# Variants of an antibody Fv against IP08861p

The starting design is an antibody Fv that sits on a mostly helical, lysine-rich face of IP08861p, a protein from the melanogaster group of fruit flies. All structures and binding outcomes here are computed predictions, and none has been measured experimentally.

Target: MSMEIRIKCREMLATALKSGNMPPGCGDPDDMAAKLEDAIYGDLNGCKVKYKNRIRSRLANLRDPKNPELRQKFLLGQITPEELSKMTPEEMASDDMKQMRQKYVQDSINAAQMAKVQGTKTDQFKCERCDKRNCSQLHIRDGDEPIITFVICDECGNRWKS

Starting design: VH: QVQLVQSGAEVKKPGASVKVSCKASGYIFLKTFMNWVRQAPGQGLEWMGEIMVAFGFTYYDEKFQGRVTMTRDTSISTAYMELSRLRSDDTAVYYCARDDTSTPTSLAYWGQGTTVTVSS VL: DIQMTQSPSFLSASVGDRVTITCRASQSVRDYVAWYQQKPEKAPKRLIYKASNLDSGVPSRFSGSGSGTEFTLTISSLQPEDFATYYCQQDFDFPDTFGQGTKLEIK

The predicted pose of the binder on its target:
């Protein structure tokens, strides 16, 4: 893999790190992007497919407006380049998503010996079709991408992405 | 069902440019790389490059560097390949093809091809 | 660039025959090899990905094997619709490269 490709990837990662508010006392985004790219390259060297998909994943997660905390924690040094380069989609997810998963697992243990999961009831969404707040949400993972949430109205069956 | 629908055939003179479009449907356009592959008459397949759709980052084969530009318009799920300073040996069928997001390797889906003829 | 060399360039066979097409990489590409079928005036169709995985909807008479530098595509019992040109491809490193193709003709 050429150094020209690596330099372009570093520039894109730096742009992703600058895509929102820069927290006071954060590190230099250009230097941090270079360190992140080095960690990705060191782990995935000699495999174009894994390298390019890891770069795309980190670009997507660092720019995710629904999870600005990942970018902020990285800029503040609370997540190292080596850690971020290897994180799974679940590990990169917002604290809210992690807490909901932990609560669901605990509720399933407490309520029954056998867990049954189709979706999670929520009143956080109003159905645009019937105006009720009786919905279920289902979280879907697609490789290294940010988690996609589908919402289903339990009253009328309307479905949409959040 | 994934579909890649390309623009129609083009006839060009040497020195001109051509811009081929590839409209995608049936999948999440932003999560993919779009590749461009050409095939001269009676010849094999030749990879030209790819674009990271979400961010517009491009990787070109050295053979086309400086003459090819790959872009996309995410609002209409369309990728583009523009080849400039055309010459007669650029006569070929041009394909768009994308990888498979569930198995991120190789070219799972192909457009129908766009014939570009370069003649004086 | 990683060169992919197919053999044979032409293959003449009869319906019901077992055929094998080989592809050699100039350096290791691990298992990042795909196989494509192309009929005249049609786009290529992927048959095999990651050396040995059969694509959805591809008949089980097709199989792929190999790793490193040597790869094979096997058709266990040729059917009339299998007469086409076949290409291997590596996507282990930039640029992607294809073999020169193997034209499979009816005898």
């Amino acid at each position: 893999m050429s150094m020209e490709i690596r330099i372009k990837c570093r520039e894109m990662l730096a742009t992703a790190l600058k895509s929102g508010n820069m927290p006071p006392g954060c590190g230099d985004p250009d230097d941090m992007a270079a360190k992140l790219e080095d960690a990705i390259y060191g782990d995935l060297n000699g495999c174009k497919v894994k390298y390019k998909n890891r770069i795309r994943s980190r670009l997507a997660n660092l720019r995710d407006p629904k999870n600005p905390e990942l970018r902020q924690k990285f800029l503040l040094g609370q997540i190292t380049p080596e850690e971020l380069s290897k994180m799974t989609p679940e590990e990169m997810a917002s604290d809210d998503m992690k807490q909901m998963r932990q609560k669901y697992v605990q509720d399933s243990i407490n309520a029954a010996q056998m867990a049954k999961v189709q979706g999670t009831k929520t009143d956080q969404f109003k159905c645009e079709r019937c105006d009720k707040r009786n919905c279920s949400q289902l979280h879907i993972r697609d490789g290294d991408e940010p988690i996609i949430t589908f919402v289903i109205c339990d009253e009328c069956g309307n479905r949409w992405k959040s | 069902q994934v579909q890649l629908v390309q623009s129609g055939a083009e006839v060009k003179k040497p020195g001109a440019s051509v811009k081929v479009s590839c409209k995608a449907s049936g999948y999440i356009f932003l999560k993919t790389f779009m590749n461009w592959v050409r095939q001269a008459p009676g010849q094999g397949l030749e990879w030209m490059g790819e674009i990271m759709v979400a961010f517009g980052f491009t990787y070109y084969d050295e053979k086309f560097q400086g003459r090819v530009t790959m872009t996309r318009d995410t609002s209409i799920s369309t990728a583009y390949m523009e080849l400039s300073r055309l010459r007669s040996d650029d006569t070929a069928v041009y394909y768009c093809a994308r990888d498979d997001t569930s198995t991120p390797t190789s070219l799972a889906y192909w457009g129908q091809g766009t014939t570009v003829t370069v003649s004086s | 660039d990683i060169q992919m060399t197919q053999s044979p360039s032409f293959l003449s066979a009869s319906v019901g025959d077992r055929v094998t097409i080989t592809c050699r990489a100039s350096q290791s590409v691990r298992d990042y090899v795909a196989w494509y079928q192309q009929k005249p005036e049609k786009a290529p169709k992927r048959l095999i990905y990651k050396a040995s995985n059969l694509d959805s909807g591809v008949p089980s008479r097709f199989s792929g094997s190999g790793s490193g530098t040597e790869f094979t595509l096997t058709i266990s019992s040729l059917q009339p619709e299998d007469f086409a040109t076949y290409y291997c491809q590596q996507d282990f490193d930039f640029p992607d490269t294809f073999g020169q193709g193997t034209k499979l003709e009816i005898k």

Numbering is sequential along each chain and follows no antibody scheme. Heavy-chain M52, F55, F57 and Y59 of CDR-H2 cover a patch around target I5, M12 and L59. Heavy-chain F33 lies against target K52 and R56, while the light chain holds target G46 to V49. Salt bridges join heavy-chain E50 to target K52 and light-chain D96 to target K48.

1. Heavy-chain F57L replaces a ring that rests on target K8, C9 and M12. The variant comes out far ahead in the prediction and becomes the working design. Leucine keeps those contacts, the heavy-chain T58 backbone gains a hydrogen bond to target K8, and heavy-chain M52 and T105 reach target I55 and V49, respectively. Leucine may let the loop settle better against the helix.

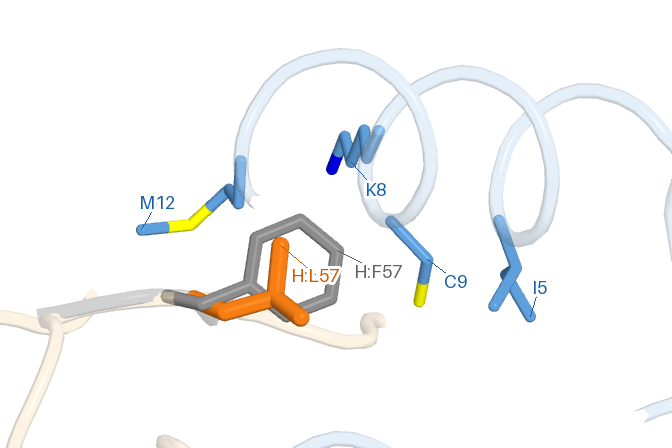
Heavy-chain F57L, with the old side chain in gray, the new in orange, and target I5, K8, C9 and M12 in blue. Here and below, any dashes link polar atoms that lie close in one sampled model; the text follows the consensus of the predictions, so the two can differ.

2. Heavy-chain P104E changes a CDR-H3 proline that touches target N53. This is expected to help and is carried forward. Glutamate touches both target N53 and K50, and heavy-chain D99 gains a salt bridge to target K52, although the new heavy-chain contacts with target I55 and V49 disappear. The benefit could come from an acid near a basic surface or from freeing the backbone of proline's constraint.

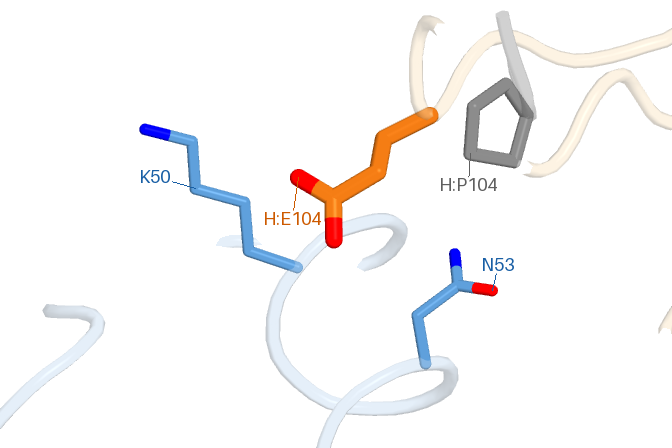
Heavy-chain P104E beside target K50 and N53.

3. Heavy-chain M52I/D99R alters the methionine lying on target R56 and L59 and the aspartate paired with target K52. The prediction puts it far behind the working design. No reliable pose emerges, so there are no new contacts to read. Arginine facing lysine is plausibly repulsive, and branched isoleucine may fit poorly, but the two effects cannot be separated.

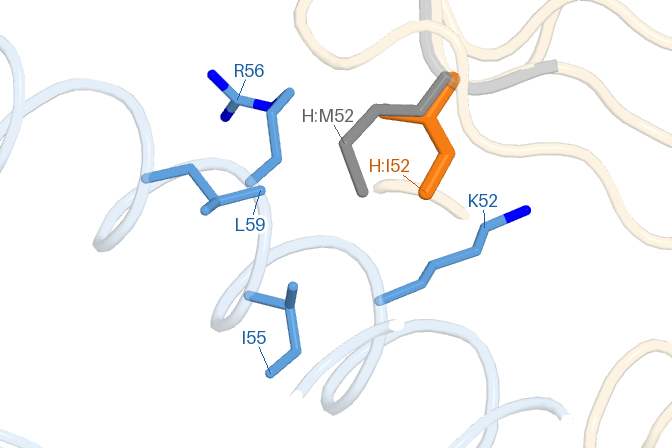
Heavy-chain M52I, laid onto the earlier design's pose, with target K52, I55, R56 and L59.

4. Light-chain R30K swaps a CDR-L1 arginine that only grazes target N45 and C47. The prediction is essentially unchanged, and arginine stays. Lysine just brushes target N45, so keeping the same charge at the rim probably disturbs little.

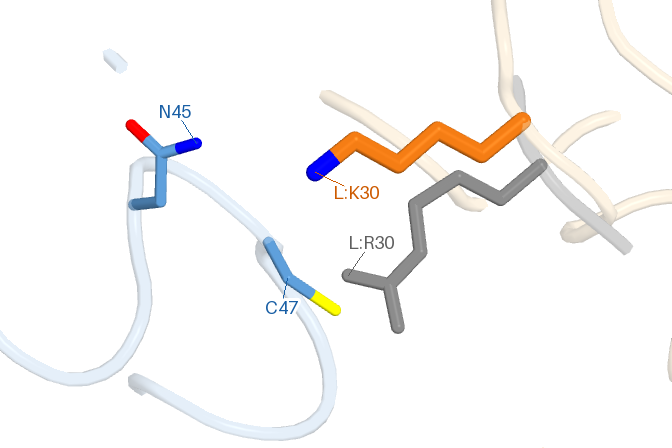
Light-chain R30K near target N45 and C47.

5. Heavy-chain L30Y replaces a CDR-H1 leucine in glancing contact with target R56. The variant comes out level with the working design and is set aside. The pose shifts, but tyrosine finds no lasting partner, which suggests that this position contributes little.

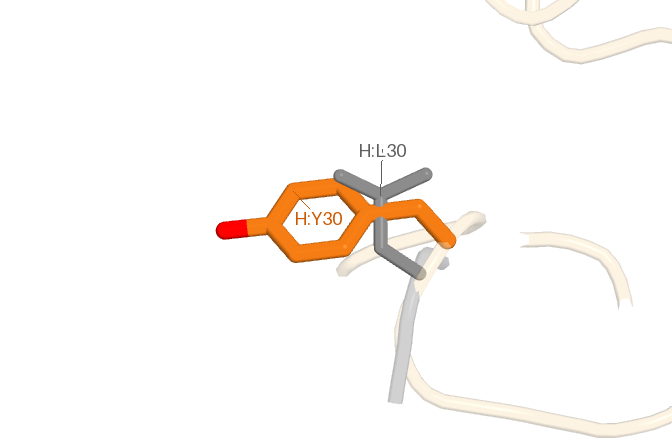
Heavy-chain L30Y, with no target residue close enough to draw.

6. Heavy-chain L57Y puts a ring where leucine now contacts target K8 and M12. It is expected neither to help nor to hurt, so leucine remains. Tyrosine lies on target M12 and L59, while contacts elsewhere drop away, including that of heavy-chain F55 with target M12. Since tyrosine is tolerated, size alone cannot explain leucine's advantage over phenylalanine.

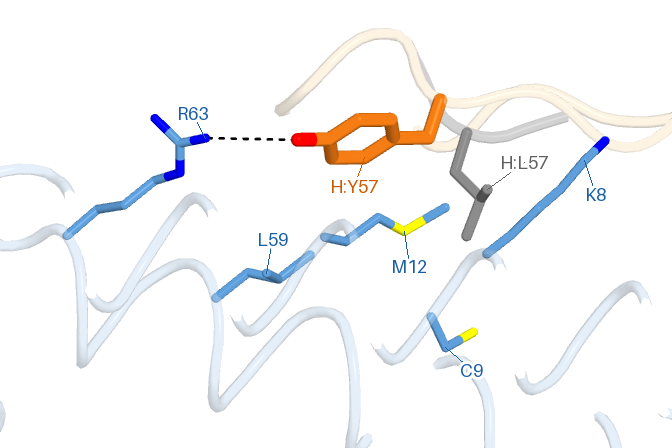
Heavy-chain L57Y among target K8, C9, M12, L59 and R63.

7. Heavy-chain L57I exchanges that same leucine, on target K8 and M12, for its isomer. The variant falls behind in the prediction and is dropped. Isoleucine keeps target M12 but loses K8, and heavy-chain K31 picks up target E145. Branching next to the backbone may suit this spot poorly. The lost lysine contact is an incomplete explanation, because tyrosine gives it up too.

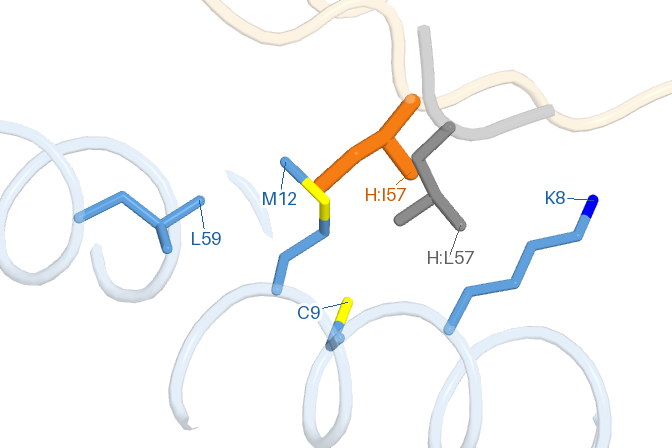
Heavy-chain L57I with target K8, C9, M12 and L59.

8. Light-chain F94D puts an acid in place of a CDR-L3 ring touching target M1 and K48. The predicted result is a draw, and the change is not kept. Aspartate forms salt bridges with target K48 and K52, but the pose shifts, heavy-chain D99 loses its bridge to target K52, and heavy-chain F33 leaves target R56. Gains and losses appear to cancel.

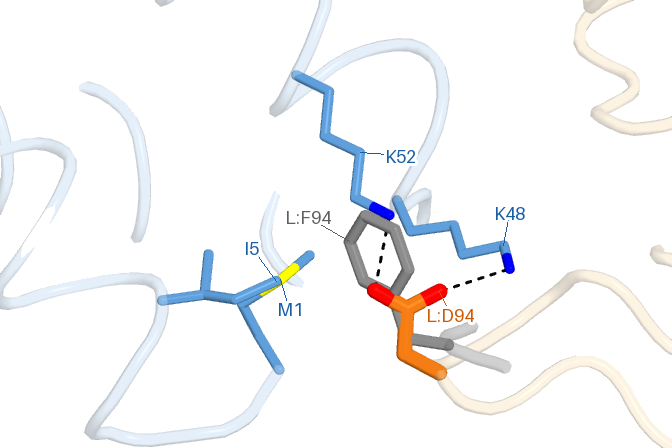
Light-chain F94D with target M1, I5, K48 and K52.

9. Light-chain F92K/D96Y changes two CDR-L3 residues: the phenylalanine rests on target C47 and shares a backbone hydrogen bond with target K48, whose charge the aspartate pairs. Together the changes are expected to hurt badly, and neither is retained. Lysine keeps the backbone bond and turns to target G46, while tyrosine hydrogen-bonds to target K52. Light-chain D93 leaves target M1 to take over the K48 salt bridge. Adding a positive charge and removing a negative one probably suits this basic surface poorly, though neither change is tested alone.

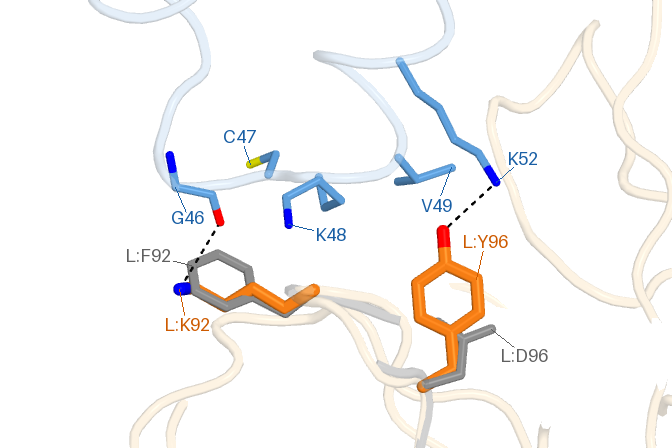
Light-chain F92K/D96Y with target G46, C47, K48, V49 and K52.

10. Heavy-chain F33Q removes the CDR-H1 ring spanning target K52, N53 and R56. It comes out behind in the prediction, so phenylalanine stays. Glutamine touches only target K52, and contacts rearrange elsewhere. A flat ring likely covers the aliphatic stems of lysine and arginine better than a flexible amide does.

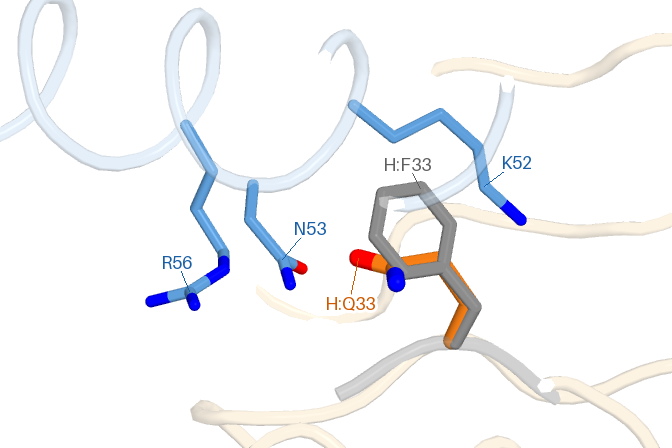
Heavy-chain F33Q, with the old binder laid onto the new pose, beside target K52, N53 and R56.

11. Heavy-chain E104L makes the side chain against target K50 and N53 nonpolar. The prediction hardly moves, and the working design keeps glutamate. Leucine holds target N53, while light-chain Y32 trades its contact with target V49 for a hydrogen bond to K50. The earlier gain here therefore probably owes more to removing proline than to adding charge.

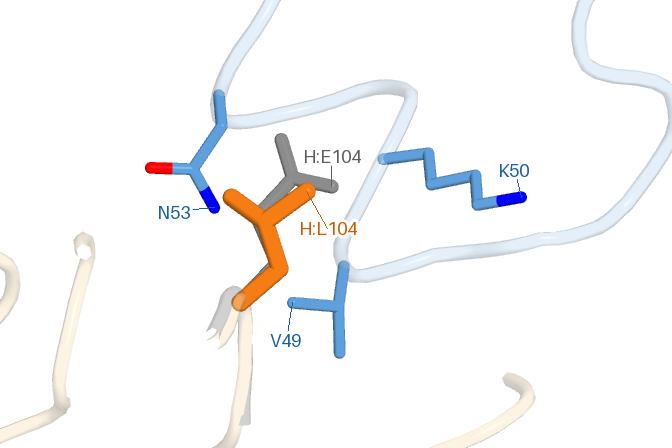
Heavy-chain E104L near target V49, K50 and N53.

12. Light-chain D91E/D93E lengthens two CDR-L3 acids, the first touching target V49 and the second hydrogen-bonded to the target M1 backbone. The variant finishes about even and is not adopted. Both glutamates merely skim the target, and the heavy-chain D99 salt bridge is lost. The contacts do not explain why this costs so little.

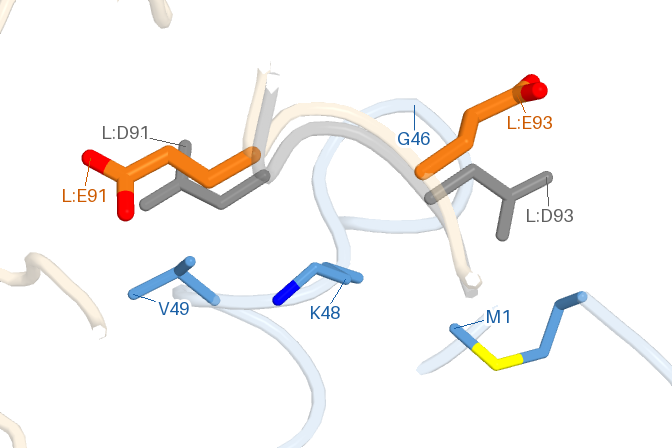
Light-chain D91E/D93E with target M1, G46, K48 and V49.

13. Heavy-chain T101Q/light-chain F94W changes a CDR-H3 threonine that grazes target N53 and R56, along with the ring on target M1 and K48. The pair comes out ahead in the prediction and becomes the working design. Glutamine makes no consistent contact, whereas tryptophan keeps the old partners and adds target I5, Y51 and K52. The broader ring is a plausible contributor, but no variant isolates either change.

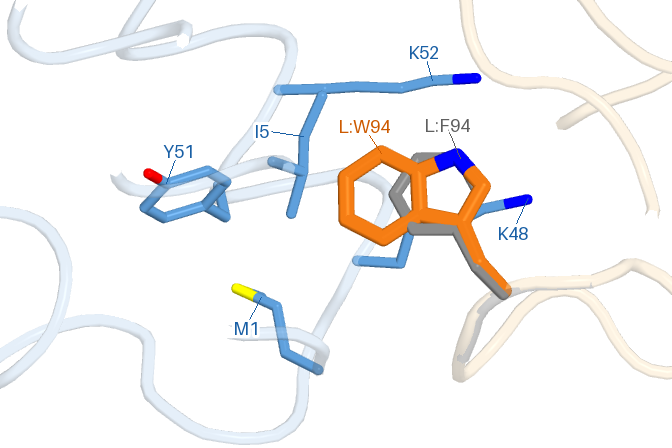
Light-chain F94W, with the old binder laid onto the new pose, among target M1, I5, K48, Y51 and K52.

14. Heavy-chain F33S puts a small polar residue in place of the ring, which now lies on target K52 and R56. The change is expected to hurt and is left out. Serine hydrogen-bonds to target K52, but heavy-chain M52 slides from target R56 and L59 onto K52, and heavy-chain F55 loses target R63. As with glutamine, a polar group seems a poor substitute for the ring's packing.

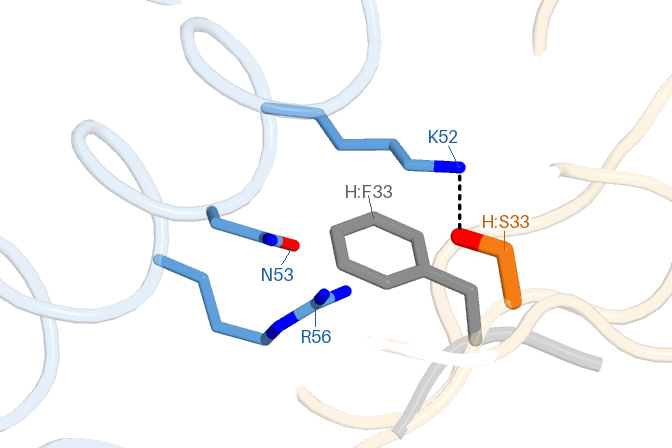
Heavy-chain F33S beside target K52, N53 and R56.

The best design overall is variant 13, carrying heavy-chain F57L/T101Q/P104E and light-chain F94W. It comes out far ahead of the start in the prediction, with a confidently modelled interface.

Final design: VH: QVQLVQSGAEVKKPGASVKVSCKASGYIFLKTFMNWVRQAPGQGLEWMGEIMVAFGLTYYDEKFQGRVTMTRDTSISTAYMELSRLRSDDTAVYYCARDDQSTETSLAYWGQGTTVTVSS VL: DIQMTQSPSFLSASVGDRVTITCRASQSVRDYVAWYQQKPEKAPKRLIYKASNLDSGVPSRFSGSGSGTEFTLTISSLQPEDFATYYCQQDFDWPDTFGQGTKLEIK

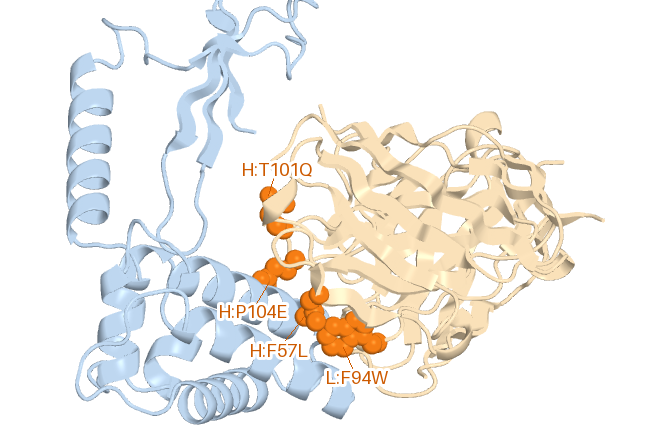
The final complex, with the target in pale blue, the binder in pale orange and side chains that differ from the start as orange spheres.

Against this target, the predictions favor nonpolar packing on the helices combined with acids facing the lysines. Heavy-chain M52, F55, L57 and Y59 cover the patch around target I5, M12 and L59. At heavy-chain 57, leucine or tyrosine is preferred to phenylalanine or isoleucine. Heavy-chain 33 favors phenylalanine over the polar residues tried, and heavy-chain 104 favors glutamate or leucine over proline. Light-chain F92 holds the loop around target C47, and tryptophan at light-chain 94 is favored, at least alongside heavy-chain Q101.

Heavy-chain E50 and D99 pair with target K52, and light-chain D96 with target K48. The predictions argue against making the binder more positive near these lysines, although that evidence comes from paired changes. They show little to gain from the changes tried at the rim, at position 30 of either chain.